# Fitting a nanobody to a Bacteroidota acylphosphatase

A tryptophan, with its broad aromatic ring and hydrogen-bonding nitrogen, sits in a loop just ahead of a helix in our target, an acylphosphatase from Bacteroidota. The binder is a nanobody of 122 residues. All structures and outcomes here are model predictions, and none has been checked by experiment.

Target sequence: MGLLSLFRRVKRMVTPVVPHPDHLHYSIHIRGRVQGVWFRSSAAKKARELNLKGFIRHNHYDSLQIEVEGQKEDLEAFIDWCKEGPPLAKVEDLTVEPGALQGYKGFVIQ

Starting nanobody: QVQLVESGGGLVQAGGSLRLSCAASGRTFSRASMGWFRQAPGKERDIVAAISSNGGSTYYADSVKGRFTISRDNAKNTVYLQMNSLKPEDTAVYYCNANWVDSYTGLDKESWGQGTQVTVSS

Backbone model:
Amino acid sequence: MGLLSLFRRVKRMVTPVVPHPDHLHYSIHIRGRVQGVWFRSSAAKKARELNLKGFIRHNHYDSLQIEVEGQKEDLEAFIDWCKEGPPLAKVEDLTVEPGALQGYKGFVIQ
Amino acid sequence: QVQLVESGGGLVQAGGSLRLSCAASGRTFSRASMGWFRQAPGKERDIVAAISSNGGSTYYADSVKGRFTISRDNAKNTVYLQMNSLKPEDTAVYYCNANWVDSYTGLDKESWGQGTQVTVSS
């Protein structure tokens, strides 16, 4: 039991997030008339229904940012919902980019 | 800040009508989108109807379309829900909600009323 073995034991006590084959991360940017229409709360409800984790926040302009993780099919359903948004919203632009998994524990409004 | 107080709930027979009112206090009412939501026992709170700040756009859930009418009177700081042809499945606590962009922070704000019970008997 050498000194290097002790260092390996300490490192192995930290368990990283282990990705699943179809567990993905998307960054979603939404622009339009999307503030003051319950977009953040509606998106959080939809994400939780689809068992997605992440967060939604306003940008300081007429836009929203979503960071979201989960199964590919559920992510695709969520993105399709975001194209319309909640009642009274008008989504004018939506872009989606893949990103690295962050290991979010729930879906929160920031 | 805005405070919301619902009224007009009660017990009514199926086929009957009720008119809910939501009185708002505070200066932000005219800039707020207003919504009526309902929650039946053991269920999540769901949107029923919504109206934009200037009254130019409205929304109705499919389950109430053609039976309920949302309106607002910005001079009285009040939003209304006229509920006609009521059904037992309309039984719920009805909540008023205001949603606006805070001019100081630029962030969405919302406020909920305390709720008013609507009970529709068969």
């Amino acid at each position: 039991m050498g000194l290097l073995s002790l260092f390996r034991r300490v490192k192995r006590m930290v368990t990283p997030v282990v990705p699943h084959p179809d567990h993905l991360h998307y960054s979603i940017h939404i622009r339009g008339r999307v503030q003051g229409v319950w977009f953040r709360s509606s998106a959080a409800k939809k994400a939780r229904e689809l068992n997605l984790k992440g967060f939604i926040r306003h940008n300081h302009y007429d836009s929203l940012q979503i960071e979201v993780e989960g199964q590919k099919e559920d992510l695709e359903a969520f993105i399709d919902w975001c194209k319309e948004g909640p009642p009274l919203a008008k989504v004018e632009d939506l872009t989606v980019e893949p990103g690295a998994l962050q290991g979010y524990k729930g879906f929160v409004i920031q | 800040q805005v405070q919301l107080v619902e009224s007009g709930g009660g017990l009514v027979q199926a086929g009957g009508s009720l008119r809910l009112s939501c009185a708002a206090s505070g200066r932000t009412f005219s800039r707020a989108s207003m919504g009526w939501f309902r929650q039946a026992p053991g269920k999540e709170r769901d949107i029923v109807a919504a109206i934009s700040s200037n009254g130019g756009s409205t929304y109705y859930a499919d389950s109430v379309k053609g039976r309920f009418t949302i309106s607002r009177d910005n001079a009285k700081n009040t939003v209304y829900l006229q509920m006609n042809s009521l059904k037992p499945e309309d039984t719920a606590v009805y909540y008023c909600n205001a949603n606006w962009v805070d001019s100081y922070t630029g962030l969405d704000k919302e406020s909920w009323g305390q709720g008013t019970q609507v009970t529709v008997s068969s």

Numbering runs sequentially along each chain and follows no antibody scheme. Each trial makes replacements in the parent, the best design so far. The first parent is the starting nanobody, which cannot be placed on the target with confidence.

## The three CDR loops

Trial 1 puts arginine in place of Ser33 and isoleucine in place of Tyr59. The pair is flagged as probably looser than the parent. CDR1 gains a long, positive side chain and CDR2 loses a ring, but neither design has a reliable pose, so contacts cannot explain the result.

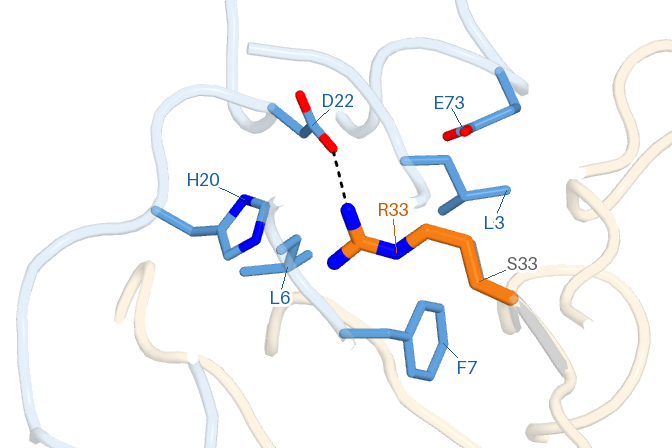
Arginine in place of Ser33, with the old binder laid onto the new pose near target Leu3, Phe7 and Asp22; old side chains are gray, new ones orange and target residues blue. Each close-up shows one of several predicted models, with close polar atoms joined by dashes; only those that persist from model to model count as bonds in the text.

Trial 2 has isoleucine in place of Gly35 and glutamate in place of Leu107. Modelled with the target, the variant seems a weaker binder. The replacements add bulk to CDR1 and charge to CDR3, and its position remains uncertain.

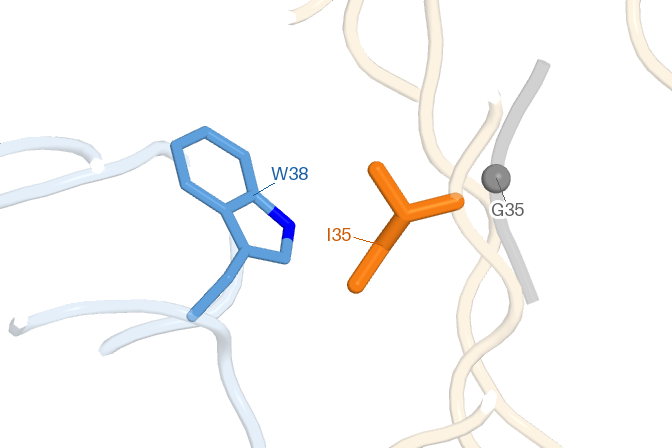
Isoleucine in place of Gly35, with target Trp38.

Trial 3 uses aspartate in place of Ser33 and serine in place of Val101. The predicted effect is unfavorable. CDR1 and CDR3 both become more polar, with no dependable interface to show why that matters.

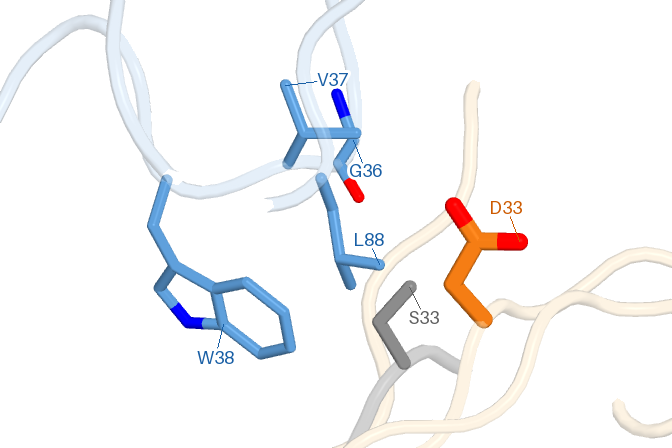
Aspartate in place of Ser33, with target Gly36, Val37, Trp38 and Leu88.

Trial 4 puts methionine in place of Ala50 and phenylalanine in place of Ser57. Predicted binding is probably indistinguishable from the parent's. The extra hydrophobic bulk in CDR2 does not settle the pose, and the parent stays.

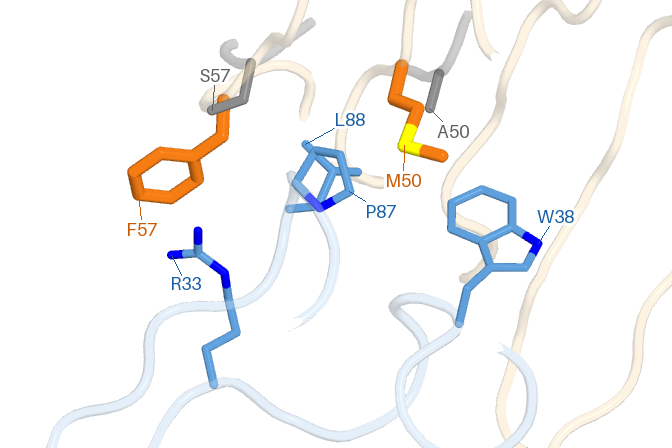
Methionine in place of Ala50 and phenylalanine in place of Ser57, with target Arg33, Trp38, Pro87 and Leu88.

Trial 5 has lysine in place of Leu107 and isoleucine in place of Glu110. The modelled variant appears to bind more weakly. CDR3 becomes more positive, and the binder still has no clear placement.

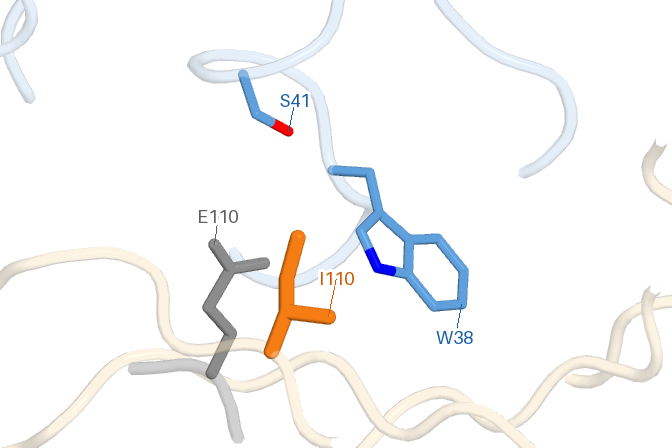
Isoleucine in place of Glu110, with target Trp38 and Ser41.

Trial 6 uses tyrosine in place of Asn97 and tryptophan in place of Asn99. The prediction is unfavorable. Large rings in CDR3 offer more surface for packing, yet no trustworthy pose emerges.

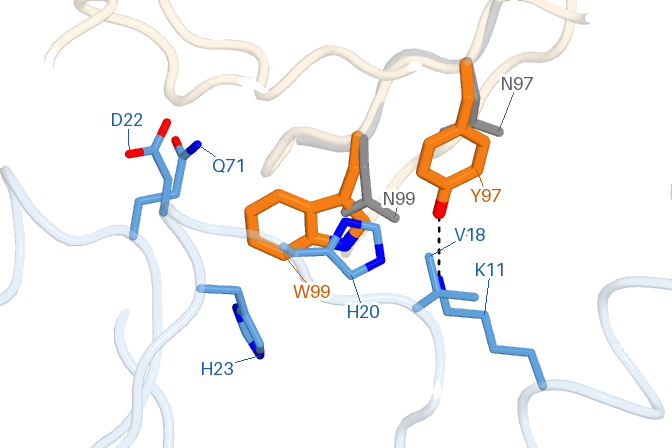
Tyrosine in place of Asn97 and tryptophan in place of Asn99, with the old binder laid onto the new pose near target Val18, His20 and His23.

Trial 7 puts valine in place of Leu107 and asparagine in place of Asp108. Binding is predicted to be looser than the parent's. CDR3 loses a little bulk and a negative charge, and the pose is too uncertain to suggest a cause.

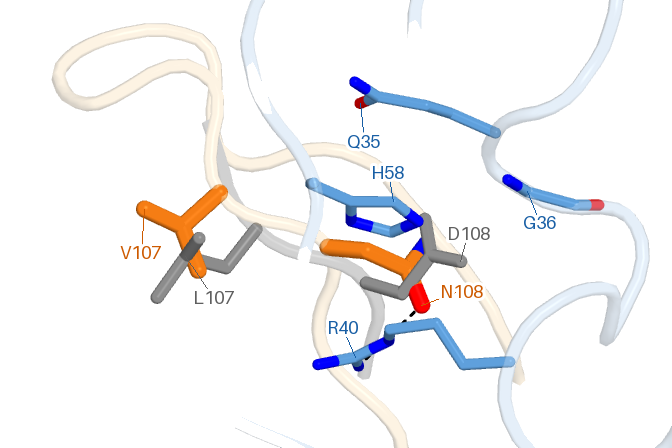
Valine in place of Leu107 and asparagine in place of Asp108, with target Gln35, Gly36, Arg40 and His58.

Trial 8 has arginine in place of Tyr59 and glutamine in place of Val101. In the model, this looks like a weaker binder. Polar side chains replace more hydrophobic ones in CDR2 and CDR3, again without a reliable pose.

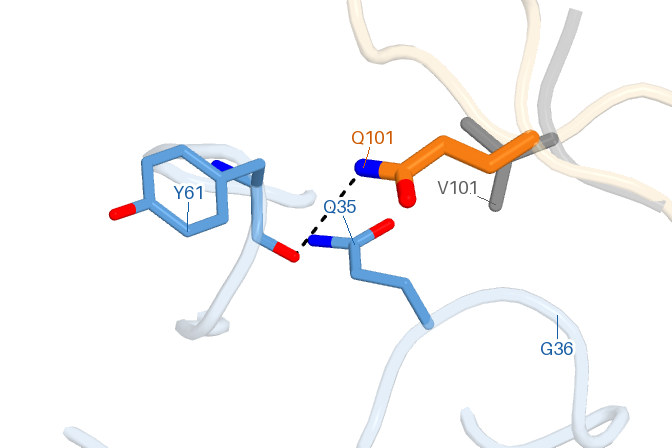
Glutamine in place of Val101, with target Gln35, Gly36 and Tyr61.

Trial 9 uses tyrosine in place of Ser52 and tyrosine in place of Thr58. The predicted effect is favorable, and the variant becomes the parent. For the first time, the binder has a confident pose. In CDR2, Tyr52 packs against target Arg33, Val37 and Leu88, while Tyr58 only grazes Leu88.

A tyrosine ring can lie against both hydrophobic side chains and the long stem of an arginine, which suits this patch. The contacts suggest that Tyr52 does more of the work, although the trial does not separate the two replacements.

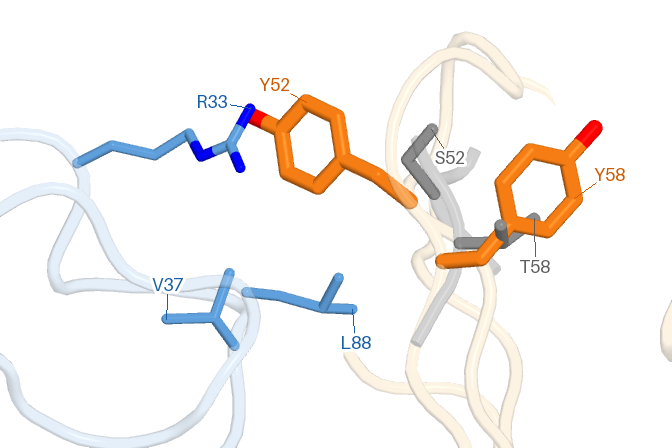
Tyrosines in place of Ser52 and Thr58, with target Arg33, Val37 and Leu88.

## Around the target's tryptophan loop

Trial 10 puts threonine in place of Ile51 and leucine in place of Asp108. The pair is flagged as probably far looser than the parent. Ile51, in CDR2, only brushes target Leu88. Asp108, in CDR3, forms a salt bridge with target Arg40, hydrogen-bonds to His58 and the Gly36 backbone, and packs against Gln35 and His58. Leucine can supply neither the charge nor side-chain hydrogen bonds, which may be why the variant has no reliable pose.

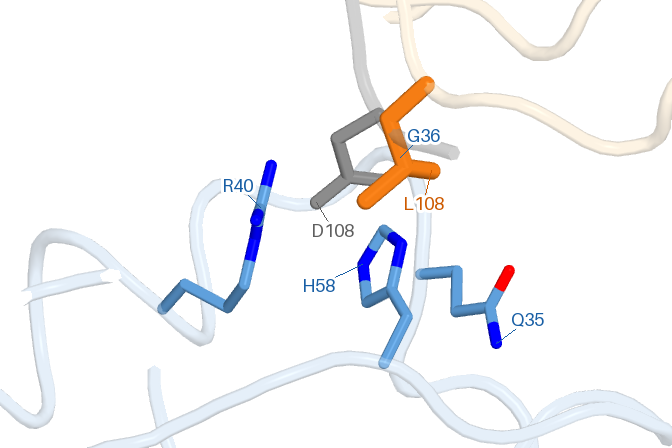
Leucine in place of Asp108, with the variant laid onto the parent's pose beside target Gln35, Gly36, Arg40 and His58.

Trial 11 has threonine in place of Gly35 and phenylalanine in place of Val101. The modelled variant seems a much weaker binder. In the parent, Gly35 lightly touches target Trp38 and Val101 rests against target Gln35. Both replacements add bulk, so crowding could explain why the pose becomes uncertain.

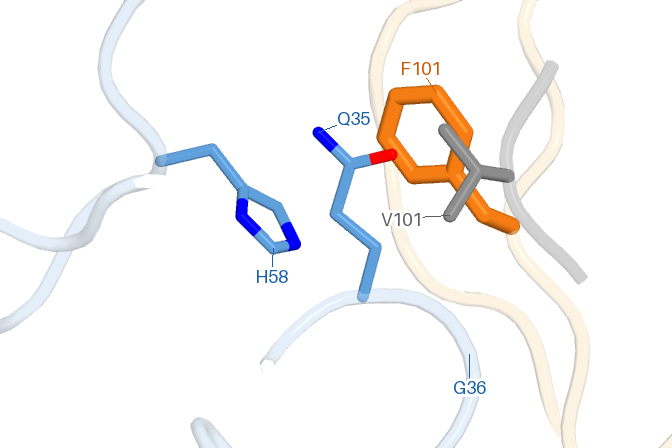
Phenylalanine in place of Val101, with target Gln35, Gly36 and His58.

Trial 12 uses alanine in place of Ser33 and glycine in place of Trp100. The prediction is favorable, and both are carried forward. Ser33 hydrogen-bonds to the backbone of target Gly36 and packs on Trp38. Ala33 keeps the packing and bonds to Gly36 through its own backbone. Trp100 scarcely reaches target Gly36, and Gly100 makes no lasting contact.

Elsewhere, the binder's Ile47 gains packing on target Pro87, and its Tyr59 on Leu88. Its Asp46 loses a salt bridge to target Lys45, and its Asp108 loses side-chain hydrogen bonds to Gly36 and His58. Smaller side chains may let the binder seat better against the loop, outweighing those losses.

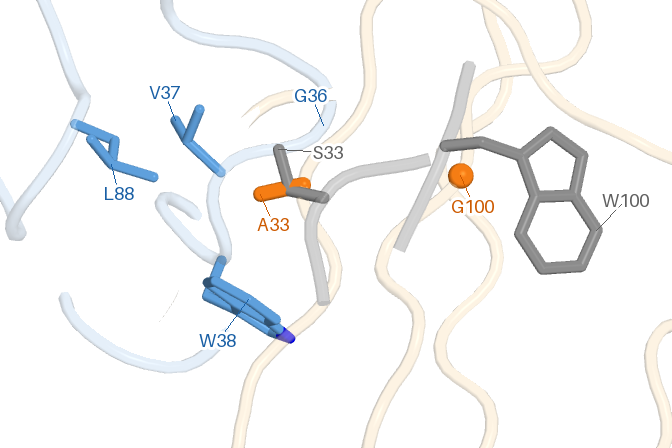
Alanine in place of Ser33 and glycine in place of Trp100, with target Gly36, Val37, Trp38 and Leu88.

Trial 13 puts serine in place of Tyr52 and glutamate in place of Asp108. Predicted binding is far looser than the parent's, and the pose is no longer reliable. Serine gives up the ring that lies on target Arg33 and Val37. Glutamate keeps the charge but lengthens a residue that packs against target Arg40 and His58 and bonds to Arg40 through its backbone. Either change could be responsible.

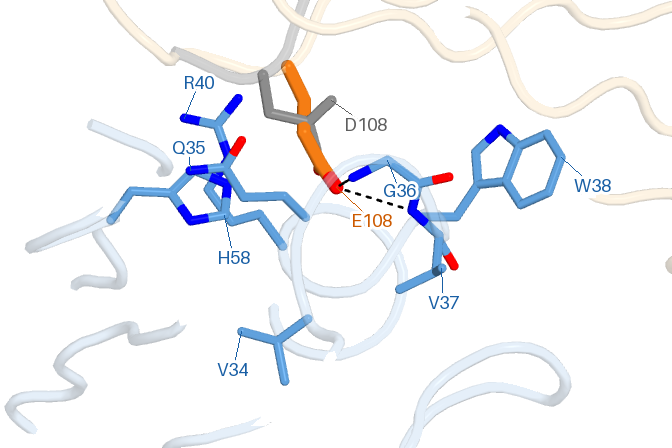
Glutamate in place of Asp108, with target Val34 through Trp38, Arg40 and His58.

## The target's Arg33, Trp38 and their surroundings

Trial 14 has isoleucine in place of Arg31 and tyrosine in place of Ser57. Modelled with the target, it appears to bind much more weakly. The parent's Arg31, in CDR1, only skims target Gln35 and Gly36, while Ser57 hydrogen-bonds to target Arg33. The variant cannot be placed confidently, perhaps because a ring is too large for position 57 in this arrangement.

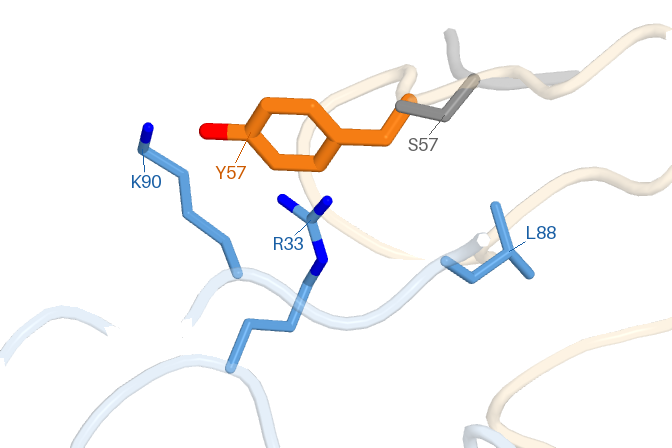
Tyrosine in place of Ser57, with target Arg33, Leu88 and Lys90.

Trial 15 uses leucine in place of Ser57 and histidine in place of Glu110. The predicted effect is unfavorable, and the pose again becomes uncertain. Leucine puts bulk where serine meets target Arg33. Histidine replaces a CDR3 glutamate that packs on target Trp38 and hydrogen-bonds to Ser41, so both sites may be disturbed.

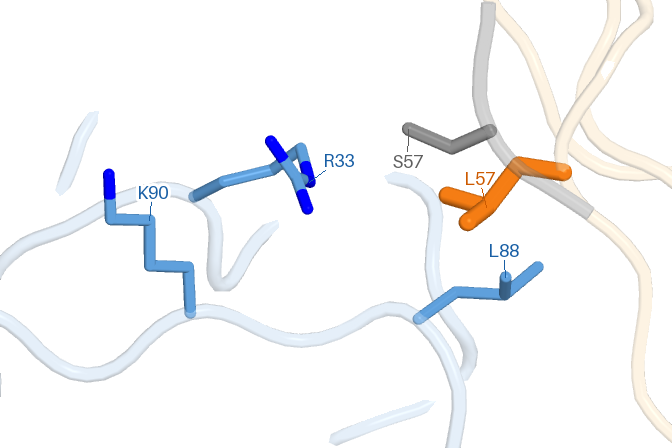
Leucine in place of Ser57, with target Arg33, Leu88 and Lys90.

Trial 16 puts tyrosine in place of Ala33 and phenylalanine in place of Leu107. The pair is flagged as probably much looser than the parent, with no dependable pose. Leu107 has no persistent target contact to lose. Ala33, however, sits backbone to backbone with target Gly36 and against Trp38, where a tyrosine could force the chains apart.

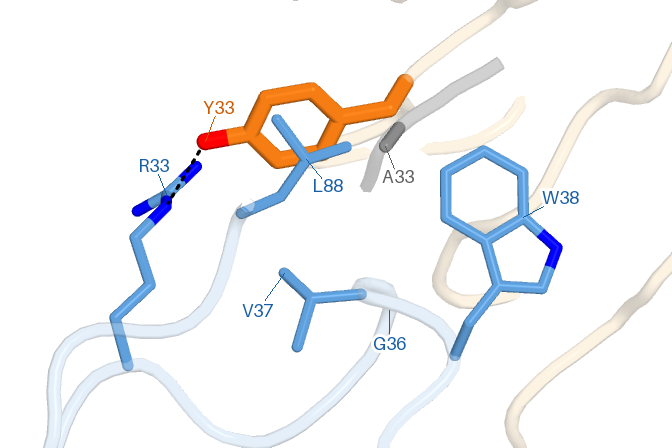
Tyrosine in place of Ala33, with target Arg33, Gly36, Val37, Trp38 and Leu88.

Trial 17 has valine in place of Ala33 and isoleucine in place of Tyr59. The model points to a far weaker binder, and its placement is uncertain. Valine branches next to the backbone and may crowd target Gly36. Isoleucine also removes the ring that packs on target Pro87 and Leu88, so the blame cannot be divided.

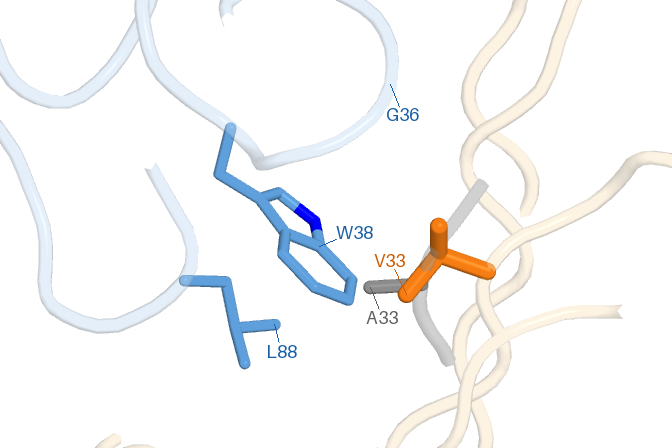
Valine in place of Ala33, with target Gly36, Trp38 and Leu88.

Trial 18 uses threonine in place of Met34 and aspartate in place of Asn99. The prediction is favorable, and this variant is the new parent. Position 34, in CDR1, only brushes target Trp38 before and after. Asp99, in CDR3, keeps asparagine's packing on target Gly36 and Trp38, and adds hydrogen bonds to the backbone of Val37 and Trp38 and a salt bridge with Arg40.

Backbone NH groups near the start of a helix often welcome a carboxylate, as does a neighboring arginine. Aspartate is therefore the likelier source of the gain, though it is not tried alone. The pose also shifts: the binder's Leu107 now packs on target Trp38 and Ser41, while its Ile47 loses packing on Pro87 and its Asn97 on Trp38.

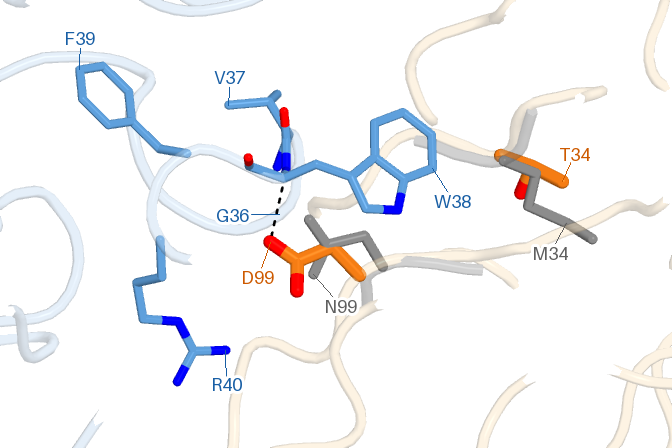
Threonine in place of Met34 and aspartate in place of Asn99, with target Gly36, Val37, Trp38, Phe39 and Arg40.

Trial 19 puts glycine in place of Ser57 and lysine in place of Tyr104. Predicted binding is tighter than the parent's, and both replacements are kept. Gly57 gives up serine's hydrogen bond to target Arg33 and just touches Leu88, but the backbone of the binder's Gly56 now bonds to Arg33. In CDR3, Tyr104 only grazes target Arg40 and Ile109, and Lys104 has no steady contact.

Glycine may let CDR2 bend toward the arginine. The serine's bond is evidently dispensable here, which makes bulk a more plausible problem for tyrosine and leucine at position 57. Phenylalanine's neutral result in trial 4 comes from a parent with no settled pose to disturb.

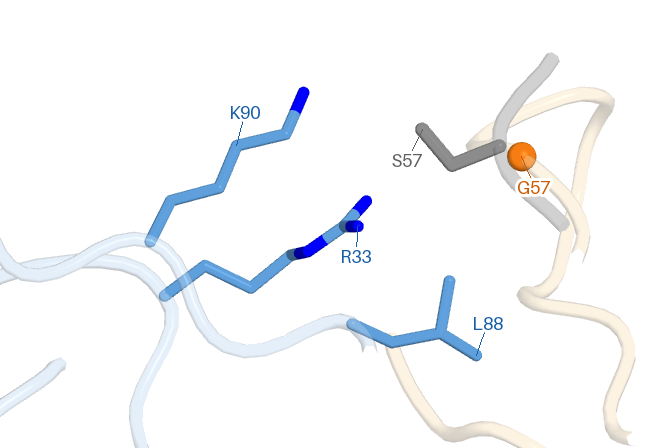
Glycine in place of Ser57, with target Arg33, Leu88 and Lys90.

## The whole interface

The best design is the variant from trial 19. It carries Ala33, Thr34, Tyr52, Gly57, Tyr58, Asp99, Gly100 and Lys104, has a confident modelled interface, and is predicted to bind far better than the starting nanobody.

Final nanobody: QVQLVESGGGLVQAGGSLRLSCAASGRTFSRAATGWFRQAPGKERDIVAAIYSNGGGYYYADSVKGRFTISRDNAKNTVYLQMNSLKPEDTAVYYCNADGVDSKTGLDKESWGQGTQVTVSS

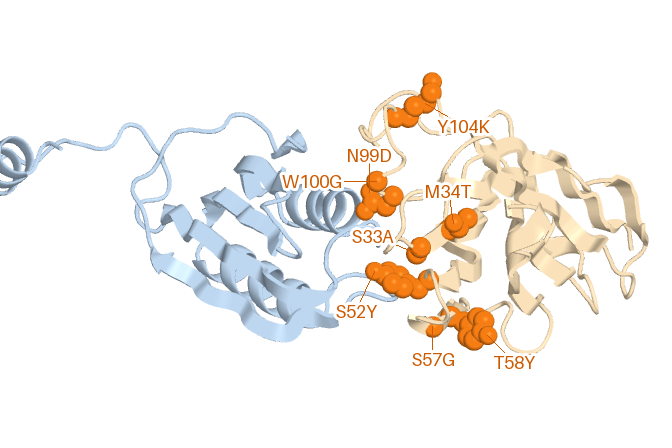
The whole final complex, with the target pale blue, the binder pale orange and the side chains that differ from the start as orange spheres.

Because replacements come in pairs, the preferences at individual positions are inferences. The predictions favor a binder that fits closely around the target's loop from Gly36 to Trp38. The binder's Ala33, Ala50 and framework Phe37 pack on the tryptophan, and its Asn97 hydrogen-bonds to it. Position 33 seems to need a small side chain so that its backbone can meet target Gly36. Position 99 favors aspartate, which engages both the loop's backbone and target Arg40.

Beside that loop, the predictions favor aromatic rings: Tyr52 on target Arg33 and Val37, and Tyr59 on target Pro87 and Leu88. Glycine at position 57 accompanies the backbone bond from Gly56 to target Arg33. Along the target's helix, acidic residues suit the positive charges, with framework Glu44 pairing with target Lys45 and Asp108 now pairing with target Arg48, while Leu107 rests on target Ser41.

The changes to avoid are added bulk at binder positions 33, 35 and 57, removal of the tyrosines at 52 and 59, and replacement of Asp108, even by glutamate. The predictions favor small residues where the backbones approach, rings on the hydrophobic patch and carboxylates facing the helix.